Designing a minibinder against an HMA domain-containing protein

The target is an HMA domain-containing protein from Actinomycetota, possibly just one domain of it. Its binding site spans an exposed strand, a neighbouring helix and the adjoining loops.

The target's sequence: MAVLQETIRVTGMRCERCVGRLAVALRGHEGLESATANLIGDVTLAWDEERTSREALLAALARAVFREASGASLVRE

The starting binder, 78 residues long: HHRRFYYRIEIIRLERGREGKNPYVIVWIRVYVEVDGERRRYAMAVIYINAEGRSDREIIREARREAERFVREIRRRQ

Structure prediction before any mutation:
């Protein structure tokens, strides 16, 4: 099992309810090992590359109206 | 001095569920920053964990690790 990890920034994160909605969007996603999301929109995903993909996870988030921020992957200050 | 920041993690909700054969746990947390001994709401996160083949104890341990990583990132932004 090869687990990849990536942190992305998503749009659509406005309140505590939005964070819960993100968790609901990922419920039972085969191959997803963990996900952590905060109110700023930073989402850290860990997944089994043999069972799912970055693209599949982003599609699941997009169905819940969370979109990866254009031109950004990780913001460090 | 009153400029010391103390971070406290509070678990708001824990949901256990299953979609088909994919068991999961979702933990909602708030991270409070205490300044001058008074707790202030600072940030919230949700932590999703694949629960397959894991005990409750292992799941809670992983959730705590993820929560602590989240706090470290908050500190770095100070």
């Amino acid at each position: 099992m090869a687990v990849l990890q990536e942190t992305i920034r998503v749009t659509g994160m406005r309140c505590e309810r939005c964070v819960g909605r993100l968790a609901v969007a990922l419920r039972g996603h085969e191959g997803l090992e963990s996900a952590t999301a905060n109110l700023i929109g930073d989402v850290t995903l860990a997944w089994d590359e043999e069972r799912t993909s970055r693209e599949a996870l982003l599609a699941a988030l997009a169905r819940a109206v969370f979109r990866e921020a254009s031109g950004a992957s990780l913001v460090r200050e | 001095h009153h400029r010391r920041f103390y971070y406290r993690i509070e678990i708001i909700r824990l949901e256990r569920g299953r979609e088909g054969k994919n068991p999961y746990v979702i933990v909602w947390i708030r991270v409070y920053v205490e300044v001058d001994g008074e707790r202030r709401r600072y940030a919230m996160a949700v932590i999703y964990i694949n629960a397959e083949g894991r005990s409750d104890r292992e799941i809670i341990r992983e959730a705590r690790r993820e929560a602590e990583r989240f706090v470290r990132e908050i500190r770095r932004r100070q």

The binder's third strand initially pairs, backbone to backbone, with the target from Glu33 to Leu39, while its second strand meets target Glu16, Ala23 and Arg27. All structures and outcomes here are computed predictions, plausible but untested by experiment. Each trial is compared with the best design so far, called the reference, and every replacement is in the binder.

Is V46A a neutral change as far as binding goes? No, it is predicted to be very detrimental. Binder Val46 rests against Val19 and Ala23 on the target's helix while its backbone pairs with target Ala37. With alanine, no reliable binding pose emerges, probably because a lone methyl group cannot fill that hydrophobic space.

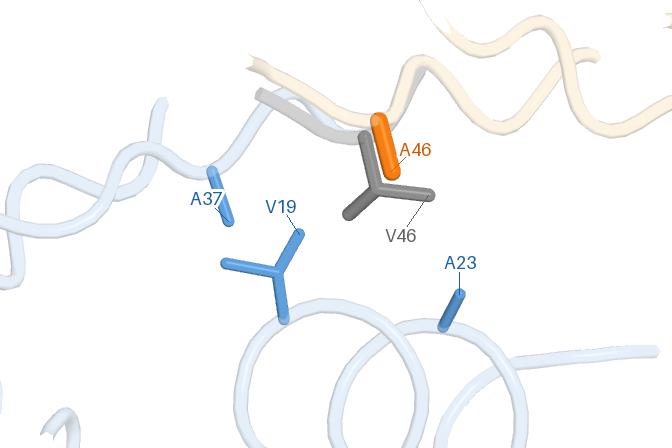
V46A beside target Val19, Ala23 and Ala37, with the old side chain gray, the new one orange and target residues blue. The close-ups each come from a single predicted structure, whose polar contacts are dashed; the discussion ignores those that don't recur across predictions.

What do I26R and E66D together do to the strength of the complex? They weaken it greatly in the prediction. Binder Ile26 lies against target Ala23 and Arg27, and Glu66, on the binder's helix, hydrogen-bonds to target Thr36. The variant cannot be placed with confidence. The new arginine may repel Arg27, or the shorter aspartate may miss Thr36, but we cannot separate the two.

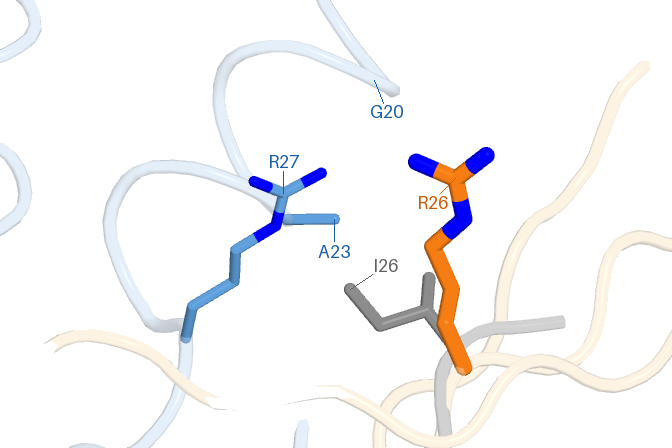
I26R near target Gly20, Ala23 and Arg27, with the variant laid onto the earlier design's pose.

Does combining I49Q with F70L weaken binding? No, it strengthens predicted binding greatly, and this variant becomes the reference. Ile49, on the binder's third strand, only grazes target Glu33 and Ser34. Glutamine, whose amide can both donate and accept hydrogen bonds, engages the backbone of the target's loop at Gly28, His29 and Leu32. On the binder's helix, Leu70 keeps phenylalanine's contact with target Asn38 and adds Ile40.

The pose also shifts, and the strand pairing slips by one residue: binder positions 47 and 49 take over target Ala35 and Glu33 from positions 48 and 50. Since side chains alternate sides along a strand, a different set now faces the target's helix. This trial alone cannot divide the credit between the replacements.

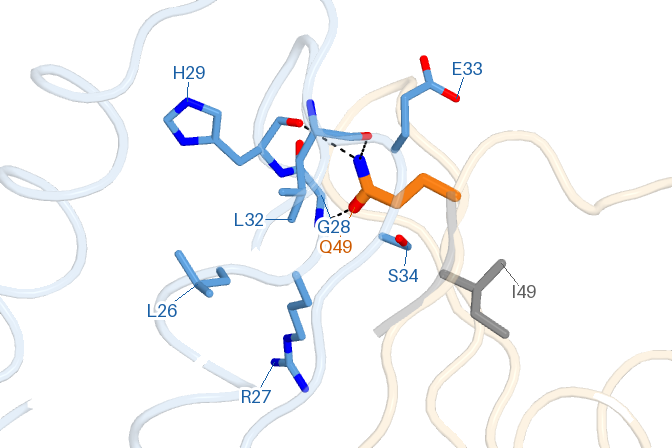
I49Q with target Leu26 to His29 and Leu32 to Ser34.

As we decide which designs to keep, should the G53D variant bind worse than the reference? No, it should bind about as well, and the reference stays. Neither glycine nor aspartate at this binder loop position makes lasting contact with the target.

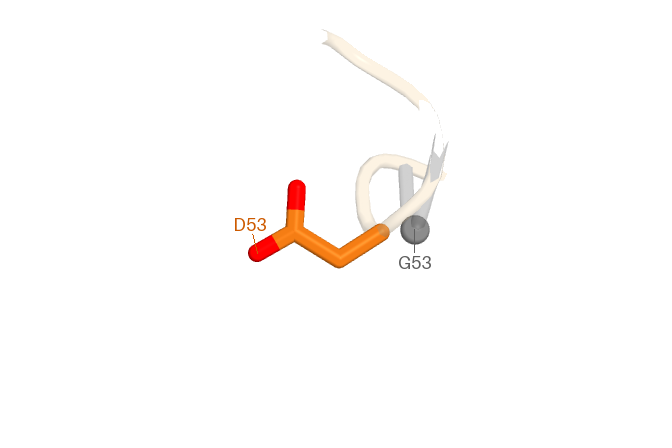
G53D, with no target residue close enough to be drawn.

What is the effect of Y24E on binding? Negative, and strongly so in the prediction. Tyr24, on the binder's second strand, lies against target Arg27 and hydrogen-bonds to it. Glutamate stays in contact and forms a salt bridge, but binder Glu19 loses its own bridge to Arg27, and binder Asn22 loses its hydrogen bond to target Gly28. A new charge pair can apparently cost more than it brings.

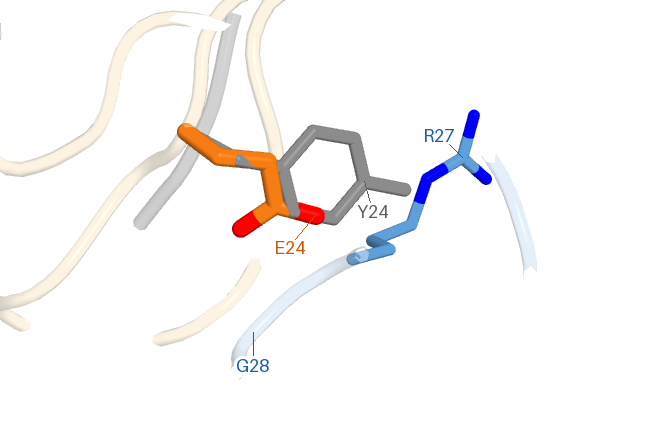
Y24E beside target Arg27 and Gly28.

Would E19Y be considered an affinity-maturing change? No, predicted affinity stays about flat, and it is not carried forward. Glu19, on the binder's first strand, forms a salt bridge with target Arg27 and touches Gly28, whereas tyrosine only brushes both. That bridge therefore seems dispensable.

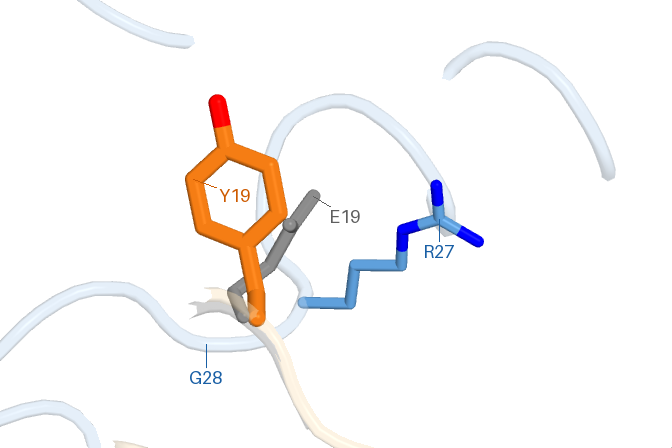
E19Y beside target Arg27 and Gly28.

Is V46A with Q49I a neutral change for binding? No, it is computed to be highly detrimental. Isoleucine has no amide, so the hydrogen bonds from binder Gln49 to the target's loop vanish. The pose shifts: binder Ala46 pairs with target Ala37 and touches Val19, and binder Tyr48 returns to target Arg27 and Leu32. This resembles the starting arrangement, suggesting that Gln49 holds the newer one in place.

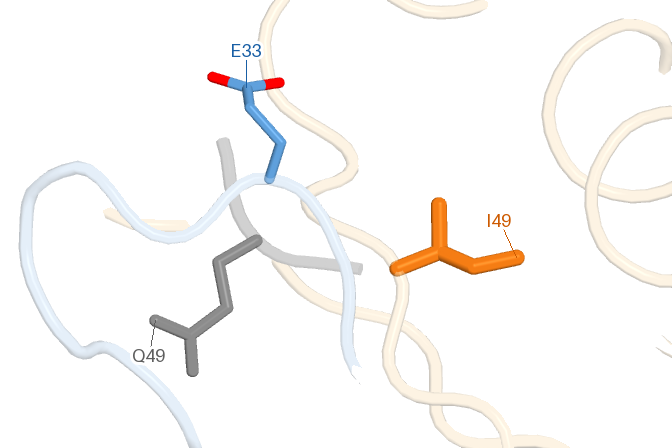
Q49I near target Glu33, with the old binder laid onto the new pose.

What does Y24Q do to the strength of the complex? It weakens the modelled complex. Glutamine still touches target Arg27, but trades tyrosine's hydrogen bond to that residue for one to the backbone of target Ala23. The binder shifts, and its Asn22 loses hydrogen bonds to target Gly28 and Glu30. As with glutamate, a flexible polar side chain seems a poor substitute for the ring.

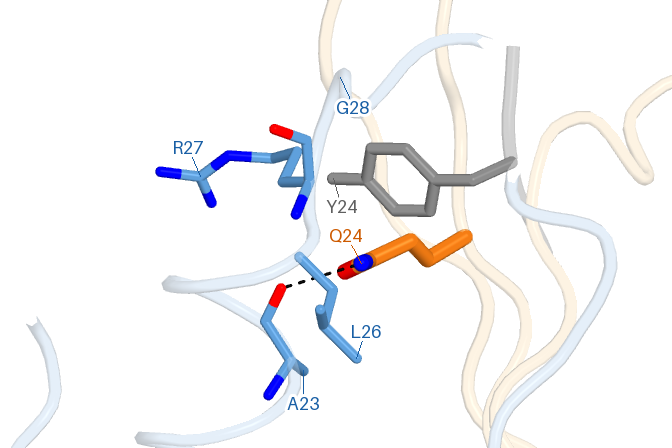
Y24Q with target Ala23, Leu26, Arg27 and Gly28.

Does Q49D weaken binding? Yes, predicted binding falls sharply. Aspartate keeps glutamine's hydrogen bonds to the backbone of target Gly28 and His29 but loses the one to Leu32. It is shorter, charged and unable to donate a hydrogen bond from its side chain, which probably suits the loop's carbonyl oxygens badly.

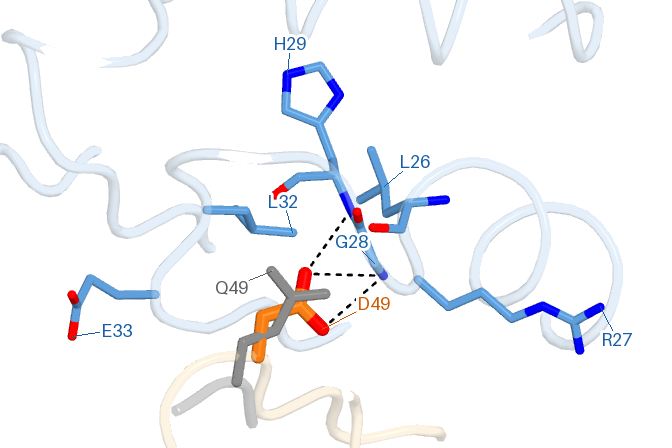
Q49D with target Leu26 to His29, Leu32 and Glu33.

In choosing what to keep, should we expect the I47E variant to bind worse than the reference? Yes, it should bind far worse. Binder Ile47 nestles among target Ala23, Leu26 and Ala35, and its backbone pairs with Ala35. Glutamate leaves the model without a convincing pose, presumably because burying a charge among nonpolar side chains is costly.

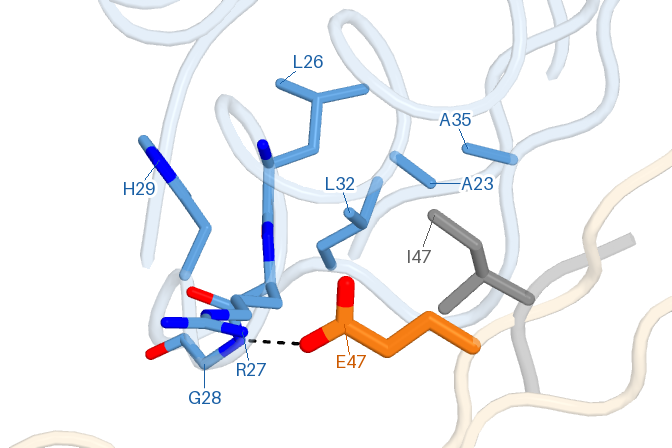
I47E amid target residues including Ala23, Leu26, Leu32 and Ala35.

What is the effect of V46N with Q49V on binding? Negative, the model predicts. Binder Asn46 settles against target Thr36, which valine scarcely reaches. Binder Val49 preserves the backbone pairing with target Glu33, but its side chain cannot hydrogen-bond to the loop. That loss is a plausible cause, though neither replacement is tested alone.

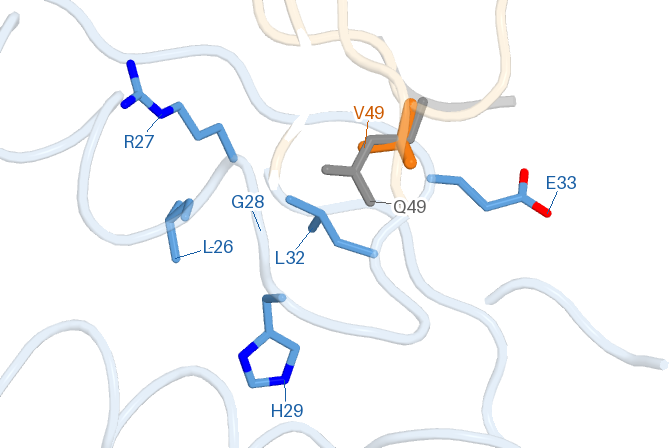
Q49V with target Leu26 to His29, Leu32 and Glu33.

Would Y24W count as an affinity-maturing change? No, computed affinity stays roughly level, and the reference keeps tyrosine. Tryptophan gives up the hydrogen bond to target Arg27 but still lies against it. Set beside the glutamate and glutamine trials, this suggests that a broad aromatic face against the arginine matters more than the hydrogen bond.

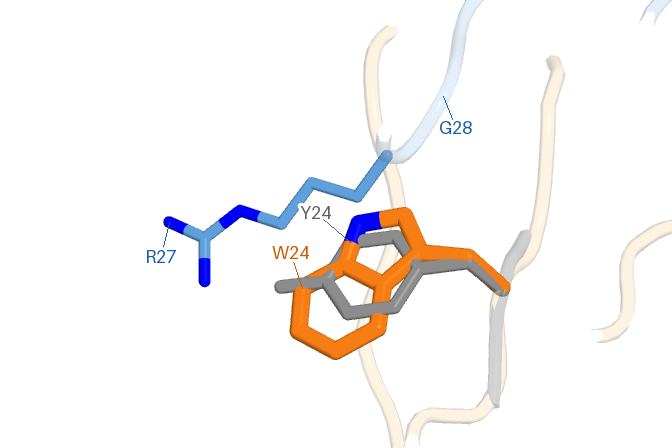
Y24W beside target Arg27 and Gly28.

Is V46A, made alone in the present reference, neutral for binding? No, it is predicted to be beneficial, and this variant becomes the reference. Since the strand has slipped, binder position 46 no longer faces the target's helix, and valine and alanine alike only skim target Ala35 and Thr36. That probably explains why the replacement no longer hurts. Binder Glu66 gains a contact with Thr36, but the contacts do not clearly explain the improvement.

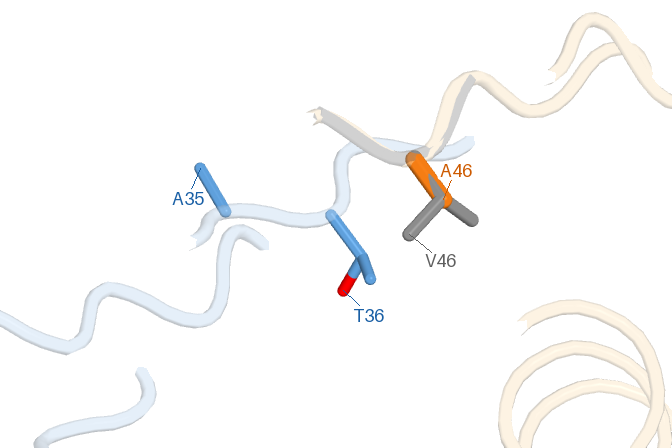
V46A beside target Ala35 and Thr36.

What do E19K and I47R do to the strength of the complex? They are expected to weaken it severely. Binder Lys19 touches target Arg27 but cannot form glutamate's salt bridge. Binder Arg47 leaves isoleucine's packing against target Ala23 and Ala35 for Arg27 and Leu32, and binder Gln49 loses hold of target Gly28. Earlier trials make position 47 the likelier culprit, although both replacements bring positive charge near Arg27.

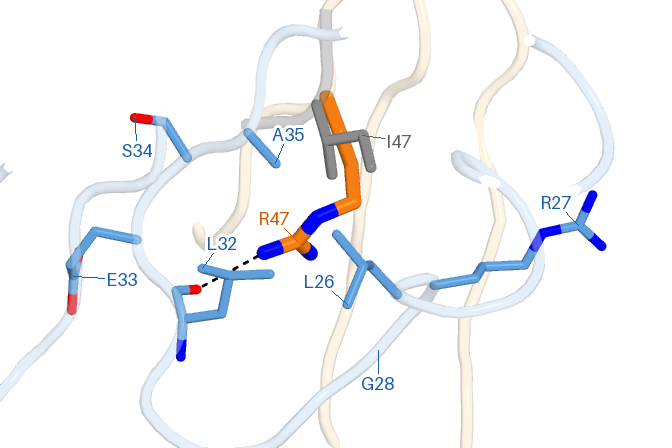
I47R with target Leu26 to Gly28 and Leu32 to Ala35.

Does E19G weaken binding? No, predicted binding looks unaffected, and the reference stays. Glycine gives up the salt bridge to target Arg27, but binder Glu15 forms one instead, which may compensate.

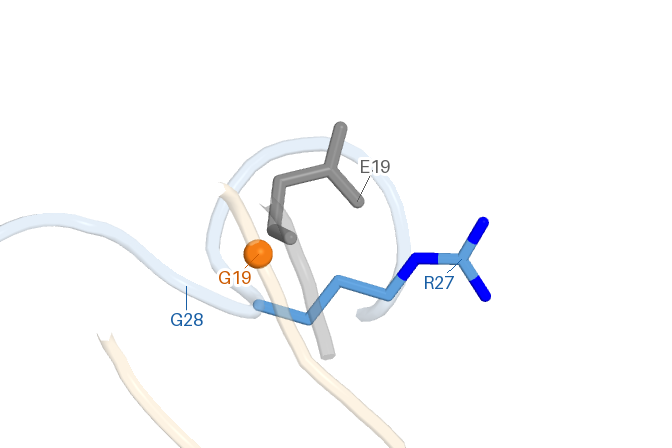
E19G beside target Arg27 and Gly28.

As we weigh which designs to keep, should the variant with I26D and A43V bind worse than the reference? Yes, it is expected to bind much worse. Binder Asp26 exchanges isoleucine's packing against target Arg27 for a salt bridge, while binder Glu19 loses its own. Binder Ala43 fits against target Glu16 and Val19 and pairs with the backbone of Leu39, but the bulkier valine keeps only the Glu16 contact. Binder Arg30 also loses its bridge to Glu16. Either replacement could be responsible.

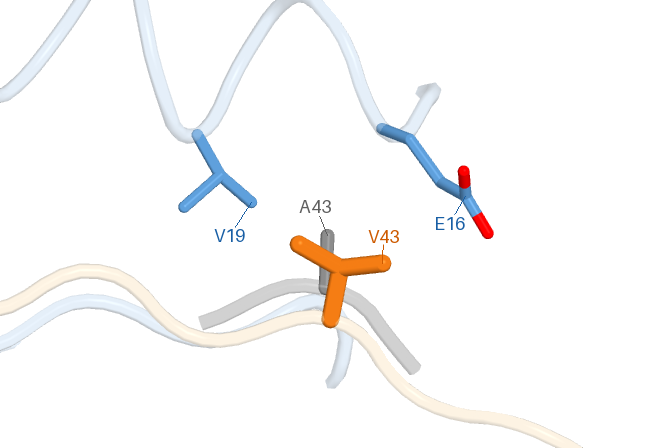
A43V beside target Glu16 and Val19.

The best design overall carries V46A, I49Q and F70L. Its interface is modelled with confidence, and it is predicted to bind far better than the start.

Its sequence: HHRRFYYRIEIIRLERGREGKNPYVIVWIRVYVEVDGERRRYAMAAIYQNAEGRSDREIIREARREAERLVREIRRRQ

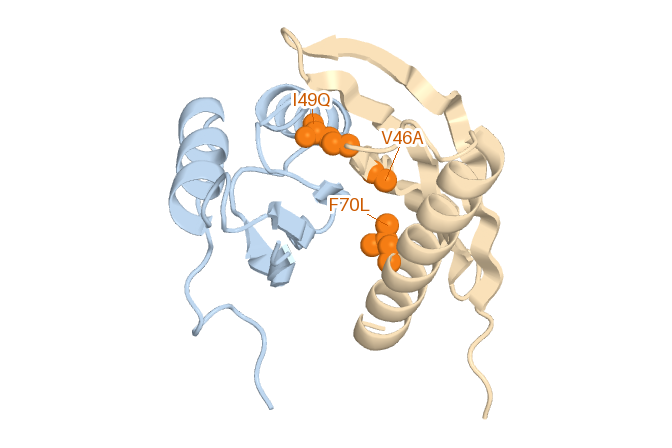
The whole final complex, with the target pale blue, the binder pale orange and the side chains changed by V46A, I49Q and F70L as orange spheres.

What, then, does this target want from a binder? The predictions favor a strand whose positions 43, 45, 47 and 49 pair with target Leu39, Ala37, Ala35 and Glu33. They favor glutamine at binder position 49 to hydrogen-bond with the target's loop, hydrophobic isoleucine at 47 between the target's helix and strand, and an aromatic ring at 24 against target Arg27. In this pairing, small alanine is preferred at 46. The best design also has Ile26, Ala43 and Leu70 against the target, though no trial isolates their contributions, while binder positions 19 and 53 look tolerant.

The predictions argue against charge at binder position 47, losing the amide at 49, and trading side chains that pack against target Arg27 for acidic ones merely to gain a salt bridge. They also caution against judging a replacement apart from its pose, because a side chain that anchors one strand pairing may be better trimmed in another.